Fitting an antibody Fv to a bacterial HMA domain

How can an antibody hold a surface that mixes small polar groups, flexible positive charges and exposed hydrophobic side chains? The site on this bacterial HMA domain-containing protein poses that problem. Its serines need well-aimed hydrogen bonds, its lysines are costly to take out of water, and its nonpolar parts need a matching shape. All structures and binding effects here are computed, and none was measured.

The target sequence is: MNDTLKFKTNIKCSSCVAKVTPFLDAEEGIKQWQVDTTTADKILTVETNGMTESEIKEAVEKLGFKIESV

The starting Fv is: VH: EVQLQQSGTVLARPGASVKMSCEASGYKYDYYIMHWVKQRPGQGLEWIGAIDNYFGIISYIQKFKGKAKLTAVTSTTSVYMELSSLTNEDSAVYYCTLPDYADETEYWGQGTLVTVSA VL: EIVLTQSPVTLSVTPGDSVSLSCRASRDIDIAVHWFQQTSHESPRLLIKYTDELDSGIPSRFSGSGSGTDFTLSINSVETEDFGMYFCQQDYKYPYTFGGGTKLEIK

Structure prediction before any mutation:
């Protein structure tokens, strides 16, 4: 089942988005994703295709960003 | 402790090329983007460009396109910058820098001094 | 390329004075401004990230404010170790750029 998951992050700016983009785009378990950098929480929204909440958190943490469940 | 160790001082003649290195130690993440900054004596900071250690995606500011060449080896923590066709204008300290978005700080190497003289 | 204009170029003050340094961007860069201090011939150090967030170990007399195009670094009660160069940088988008710097010097 595909779920939409939301996370608070510190992905604050376009260069931060550019850092995560190649990795998140390559994840087959992610159907779509976006980061809303216009708000304080910098919400990452992920439409999953098999990737769990903890797997998404680990992937983002490996890229050097903070991430928390909403 | 994260440290960026840069290669040693370079004395070069006009028209030569030099290649310098930056190695990260203590950085706990697999993926990073290394940036390079120039500072001429008594002058400000100039951003040169950046390269990531995984895809090798490179960005340069226009002034340094064709002057600087960034390379990285994915199996190591080392990033390199080569400066070509050196002139006196290239005499400067060159820093590598590493933004850390998880710890919300930025690491700077000690700088590589390049002196170009006849 | 996003131009950052710092003013004043030089600011002469007495220890104990409070000062503000300006950084203006040529376009809206949200909050993506960082401030660096260079008080010796060594590497610059990060003071403030994303407009108003102090880096670890930076004294609370430093603060930042602004958004969009106008940003300010404030130093409340300048101390003798604060004299030197201050640079703003944007990381809103590539290529990154620095301001020309403000020299803080003793009067």
């Amino acid at each position: 089942m595909n779920d939409t998951l939301k996370f608070k992050t510190n992905i604050k700016c376009s260069s931060c988005v550019a850092k995560v983009t190649p990795f998140l785009d390559a994840e087959e378990g992610i159907k779509q994703w976006q980061v809303d950098t216009t708000t304080a929480d910098k919400i990452l929204t992920v439409e999953t295709n098999g990737m769990t909440e903890s797997e998404i958190k680990e992937a983002v943490e490996k890229l050097g960003f903070k991430i928390e469940s909403v | 402790e994260v440290q960026l160790q840069q290669s040693g001082t370079v004395l070069a003649r006009p028209g030569a090329s030099v290649k310098m290195s930056c190695e990260a130690s203590g950085y706990k993440y697999d993926y990073y983007i290394m940036h390079w900054v120039k500072q001429r004596p008594g002058q400000g900071l100039e951003w040169i460009g950046a390269i990531d250690n995984y895809f090798g995606i490179i960005s340069y500011i226009q002034k340094f396109k064709g002057k600087a060449k960034l390379t990285a080896v994915t199996s190591t923590t080392s990033v390199y910058m080569e400066l070509s066709s050196l002139t006196n204008e290239d005499s400067a300290v060159y820093y590598c820098t590493l933004p850390d978005y998880a710890d919300e700080t930025e690491y700077w190497g000690q700088g590589t001094l390049v002196t170009v003289s006849a | 390329e996003i131009v950052l204009t710092q003013s004043p170029v030089t600011l002469s003050v007495t220890p104990g004075d409070s000062v503000s340094l300006s950084c203006r961007a040529s376009r809206d860069i949200d909050i993506a401004v960082h401030w660096f201090q260079q008080t010796s011939h060594e590497s610059p150090r990060l003071l403030i990230k994303y407009t108003d967030e102090l880096d670890s170990g930076i004294p609370s007399r430093f603060s930042g404010s602004g958004s969009g195009t106008d940003f300010t670094l404030s130093i409340n009660s300048v101390e003798t170790e604060d004299f030197g160069m201050y640079f703003c940088q944007q990381d809103y988008k590539y290529p990154y750029t620095f301001g020309g710097g403000t020299k803080l010097e003793i009067k």

Numbering runs sequentially along each chain. Antibody residues are marked heavy or light, and all others belong to the target. Each step is compared with the working design, the best one so far. The starting Fv has no reliably predicted position on the target, so its contacts are unknown.

The first step combines heavy Tyr27 to Phe in CDR-H1, heavy Tyr101 to Leu in CDR-H3 and light Asp91 to Leu in CDR-L3. Computed binding goes down, and the mutations are dropped. All three remove polar groups, but the variant has no settled pose from which to read a cause.

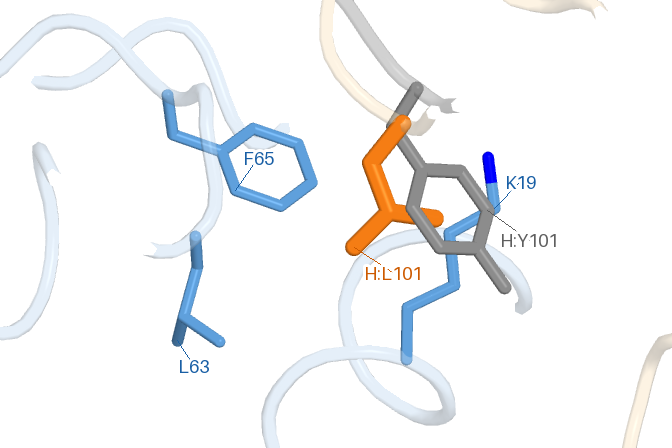
Heavy Tyr101 to Leu near target Lys19, Leu63 and Phe65, with the old binder laid onto the new pose, the old side chain gray, the new one orange and target residues blue. Throughout, dashed lines are the polar contacts of just the one model drawn; only those that persist from model to model count as bonds in the text.

The next step pairs heavy Tyr31 to Asp, in CDR-H1, with light Asp91 to Trp. The result is a predicted loss. The pose remains uncertain, neither mutation can be blamed alone, and the starting Fv stays.

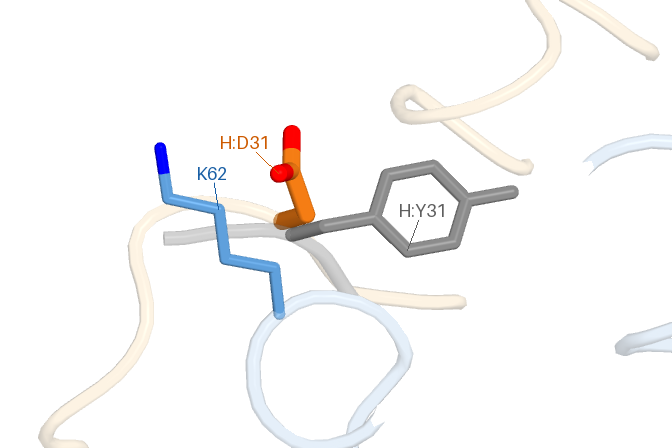
Heavy Tyr31 to Asp near target Lys62, with the old binder laid onto the new pose.

Heavy Tyr101 to Asn then replaces an aromatic ring with a small amide. Predicted binding is about unchanged, and the mutation is not kept. With neither version placed reliably, this says little about what the position needs.

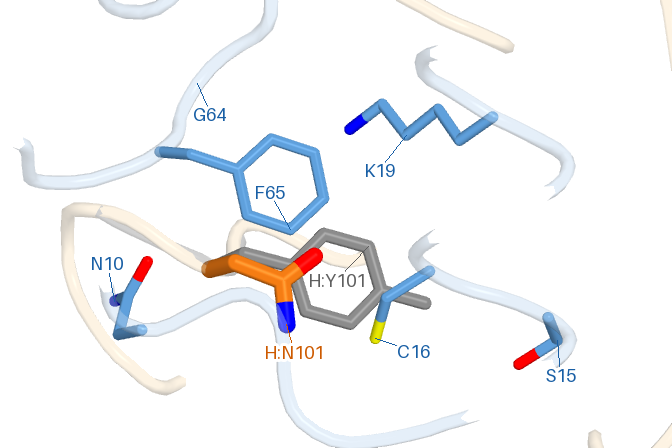
Heavy Tyr101 to Asn, shown with target Asn10, Ser15, Cys16, Lys19, Gly64 and Phe65.

Light Tyr96 to Arg changes another residue of unknown contacts, in CDR-L3. Computed binding goes up sharply, and this becomes the working design. The complex now has a credible pose, yet light Arg96 only grazes Ser14. So small a contact does not explain the gain; the mutation may instead help the surrounding loop fit.

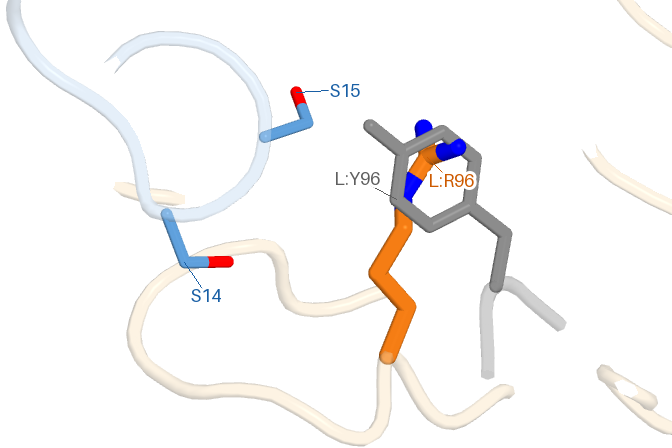
Light Tyr96 to Arg beside target Ser14 and Ser15.

The following step joins light Ala32 to Ile, in CDR-L1, with light Tyr94 to Arg, in CDR-L3. The alanine has no consistent target contact, while the tyrosine rests against Ser14, Ser15 and Ala18. Predicted binding is improved, and both mutations are carried forward.

Light Ile32 reaches Cys13, and light Arg94 hydrogen-bonds to Ser15 and, through its backbone, to Ser14. Light Arg96 also gains a bond to Ser15. Heavy Tyr101 gives up its bonds to that serine and packs against Cys13, while heavy Ile33 leaves Ala18. Nonpolar cover for the cysteine and polar partners for the serines plausibly both help, though their shares cannot be separated.

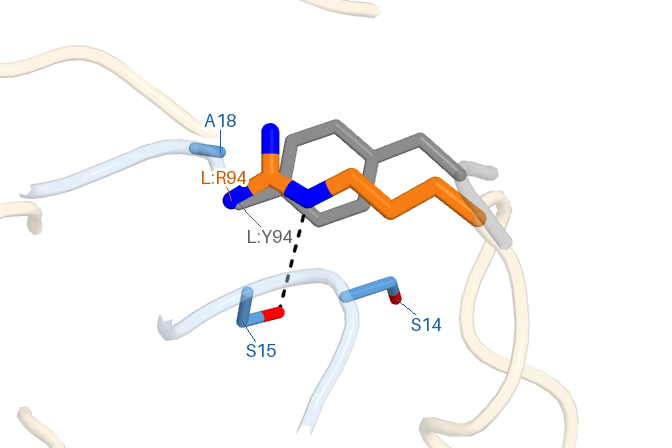
Light Tyr94 to Arg beside target Ser14, Ser15 and Ala18.

Heavy Tyr101 to Asn now returns in a defined interface. The tyrosine lies against Cys13, Cys16, Lys19 and Phe65, and its backbone hydrogen-bonds to Asn10. This time the mutation is computed to be unfavorable, and the tyrosine stays.

Asparagine keeps the backbone bond and the Phe65 contact and adds a bond to Lys19, but it reaches neither cysteine. Heavy Glu104 trades its links to Asn10 and Lys66 for a salt bridge with Lys12, and heavy Tyr31 loses a bond to Lys19. The small amide probably cannot fill the ring's space. A mutation that looks harmless without a pose can matter once there is one.

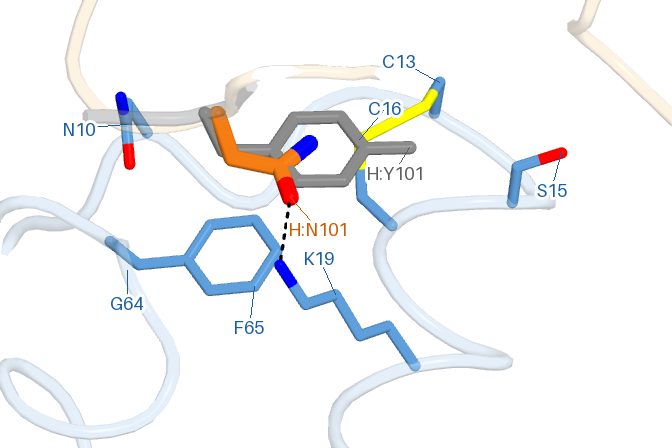
Heavy Tyr101 to Asn among target Asn10, Cys13, Ser15, Cys16, Lys19, Gly64 and Phe65.

Next come heavy Tyr32 to Trp, heavy Tyr101 to Phe and light Asp30 to Trp. Heavy Tyr32 only brushes Lys19, heavy Tyr101 has the contacts just described, and light Asp30 forms a salt bridge with Lys42. The predicted loss is large, and the set is discarded. No dependable pose remains. The missing charge pair, the two bulky indoles or the missing hydroxyl could each contribute.

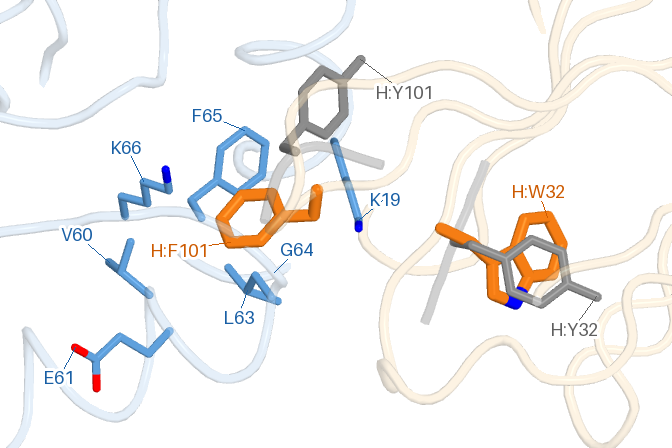
Heavy Tyr101 to Phe and heavy Tyr32 to Trp, laid onto the earlier pose near target Lys19, Leu63, Gly64 and Phe65.

Light Asp91 to Thr alters a closely engaged residue. The aspartate packs against Cys13 and Ser15, and hydrogen-bonds to Ser14 and Ser15 using both side chain and backbone. Computed binding goes down steeply, so the aspartate is retained. The variant no longer docks convincingly. Threonine is polar, but its single hydroxyl probably cannot replace a carboxylate that accepts several hydrogen bonds at once.

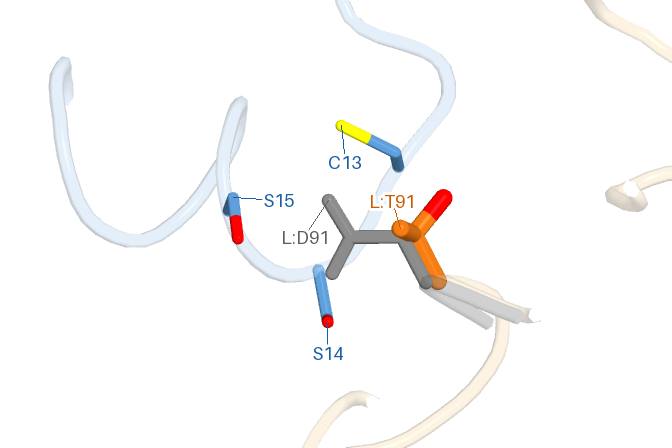
Light Asp91 to Thr, laid onto the earlier pose beside target Cys13, Ser14 and Ser15.

Light Asp91 to Pro puts a rigid ring into that same serine network. It is predicted to be very harmful and is set aside. The pose again becomes uncertain. Proline offers no side-chain hydrogen bonds and also constrains the backbone. Together, the two single mutations suggest that the carboxylate helps anchor the complex.

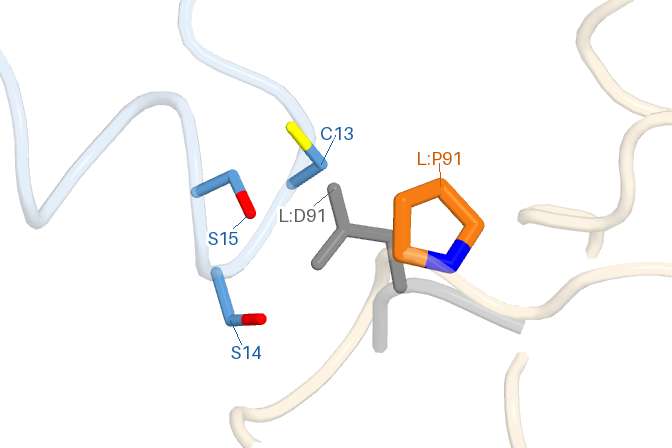
Light Asp91 to Pro, laid onto the earlier pose beside target Cys13, Ser14 and Ser15.

Another step couples heavy Ala102 to Gly with light Arg94 to Gln. The alanine makes a backbone-to-backbone hydrogen bond with Gly64, and the arginine bonds to both serines. Predicted binding is greatly reduced, and neither mutation is kept.

Heavy Gly102 makes only faint contact with Asn10 and Gly64, and light Gln94 retains just the backbone bond to Ser14. Heavy Tyr101 gains contact with Ser15, but heavy Tyr27 and heavy Tyr31 lose their bonds to Lys19. Glycine may loosen CDR-H3, and glutamine may be too short for Ser15; the pair leaves open which matters more.

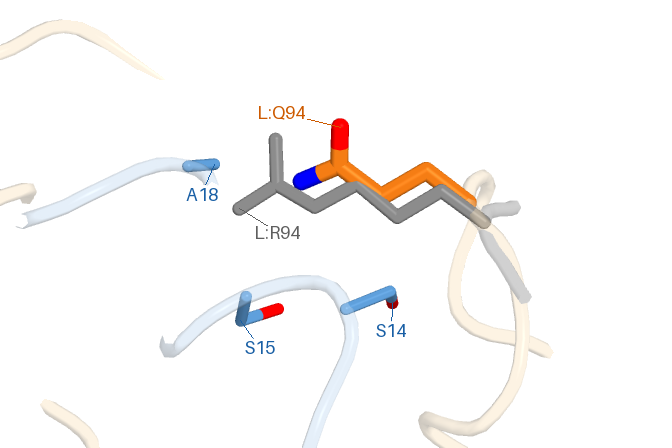
Light Arg94 to Gln beside target Ser14, Ser15 and Ala18.

Heavy Tyr32 to Phe, heavy Asp103 to Glu and light Lys93 to Asp then change the edge of the interface. The tyrosine skims Lys19, the aspartate has no lasting contact, and the lysine skims Ser14. There is a predicted gain, and all three enter the working design.

The new residues touch as little as the old ones, and light Arg94 even loses its backbone bond to Ser14, so the contacts do not account for the result. A more negative binder may suit this lysine-rich site, but that is only an inference.

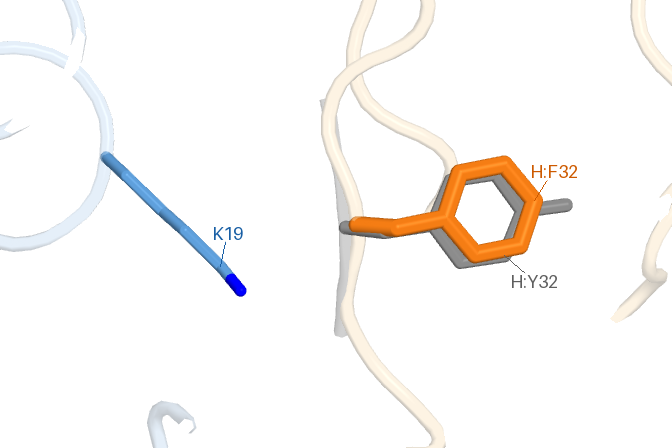
Heavy Tyr32 to Phe near target Lys19.

The next combination is heavy Tyr31 to Arg, heavy Phe32 to Leu and, in CDR-L2, light Tyr50 to Phe. Heavy Tyr31 packs against Lys19, Phe23 and Leu63, and hydrogen-bonds to Lys19 twice, once through its own backbone and once to the target's. Heavy Phe32 is at the fringe of Lys19, and light Tyr50 covers Lys12 and Cys13. The set is computed to be strongly unfavorable and is dropped.

Heavy Arg31 keeps only its backbone bond, and heavy Leu32 has no regular contact, while light Phe50 preserves its packing. Heavy Tyr54 also parts from Phe23, and heavy Tyr101 from Cys13. The arginine is the likeliest cause, since it replaces a well-packed ring with a positive charge beside a lysine, but it is not tested alone.

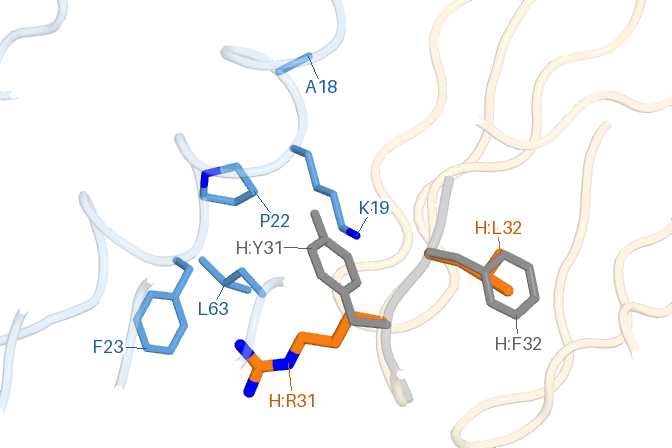
Heavy Tyr31 to Arg and heavy Phe32 to Leu near target Ala18, Lys19, Pro22, Phe23 and Leu63.

Heavy Glu104 to Tyr replaces a CDR-H3 residue that hydrogen-bonds to Asn10 and lies along Lys66 in a salt bridge. Computed binding goes down markedly, and the glutamate stays. Tyrosine packs against both target residues but makes neither polar interaction, and light Arg96 loses its bond to Ser15. Packing apparently cannot substitute for a matched charge here.

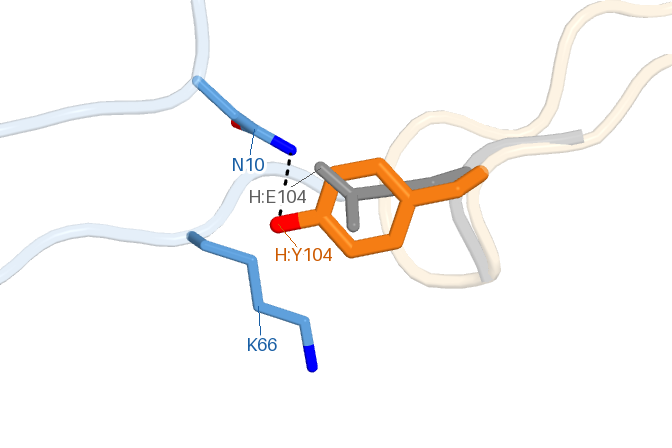
Heavy Glu104 to Tyr beside target Asn10 and Lys66.

Heavy Tyr31 to Trp enlarges the ring that sits against Lys19, Phe23 and Leu63 and removes its hydroxyl. This brings a large predicted loss, so the tyrosine remains. Tryptophan touches the same three residues, but both hydrogen bonds to Lys19 disappear. The position seems to need a ring that packs while also keeping those bonds aligned.

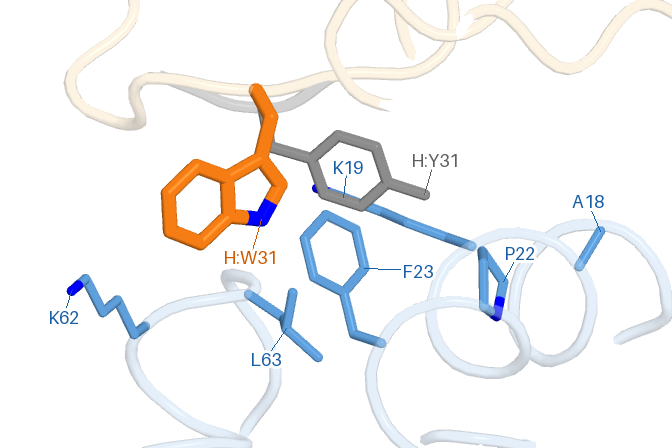
Heavy Tyr31 to Trp among target Ala18, Lys19, Pro22, Phe23, Lys62 and Leu63.

Light Glu53 to Tyr changes a CDR-L2 residue that lies just within reach of Lys12. Predicted binding is much reduced, and the mutation is discarded. The tyrosine finds no steady partner, and the bond from light Arg96 to Ser15 is lost. These changes seem small for such an effect; longer-range attraction between the glutamate and the target's lysines may matter.

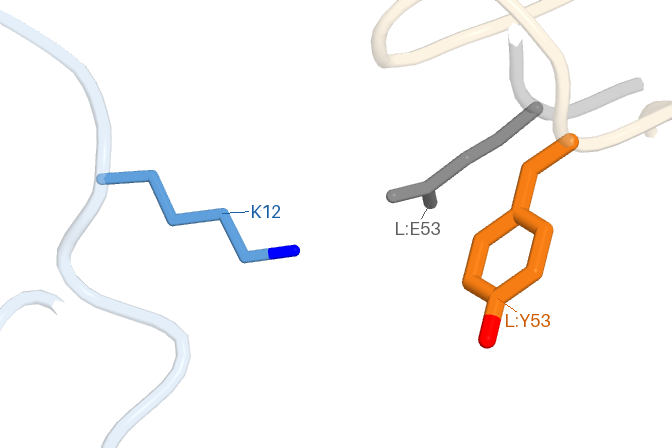
Light Glu53 to Tyr near target Lys12.

The best design overall carries heavy Tyr32 to Phe and Asp103 to Glu, with light Ala32 to Ile, Lys93 to Asp, Tyr94 to Arg and Tyr96 to Arg. Its predicted binding is far better than that of the start, and its interface is modelled with confidence.

Its sequence is: VH: EVQLQQSGTVLARPGASVKMSCEASGYKYDYFIMHWVKQRPGQGLEWIGAIDNYFGIISYIQKFKGKAKLTAVTSTTSVYMELSSLTNEDSAVYYCTLPDYAEETEYWGQGTLVTVSA VL: EIVLTQSPVTLSVTPGDSVSLSCRASRDIDIIVHWFQQTSHESPRLLIKYTDELDSGIPSRFSGSGSGTDFTLSINSVETEDFGMYFCQQDYDRPRTFGGGTKLEIK

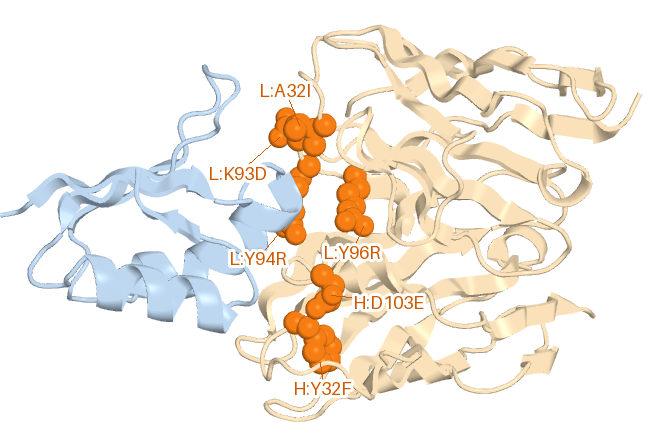
The whole final complex, with the target pale blue, the binder pale orange and the side chains that differ from the start as orange spheres.

Against this target, the predictions favor a polar anchor at Ser14 and Ser15, built on a carboxylate at light 91 with arginine at light 96. Around Cys13, they favor packing from light Ile32, light Tyr50 and heavy Tyr101. Tyrosine at heavy 31 combines packing with hydrogen bonds at Lys19. In the model, heavy Tyr54, Phe55 and Ile57 cover the Pro22 and Phe23 patch, though none was mutated, and the backbone of heavy Ala102 pairs with Gly64.

The predictions also favor acids facing the lysines: heavy Glu104 at Lys66, light Glu53 near Lys12 and, on weaker evidence, light Asp30 at Lys42. They argue against trading these acids for aromatic rings, replacing light Asp91, shrinking heavy Tyr101 or enlarging heavy Tyr31. Added bulk is a poor bet wherever it costs a charge pair or a well-placed hydrogen bond.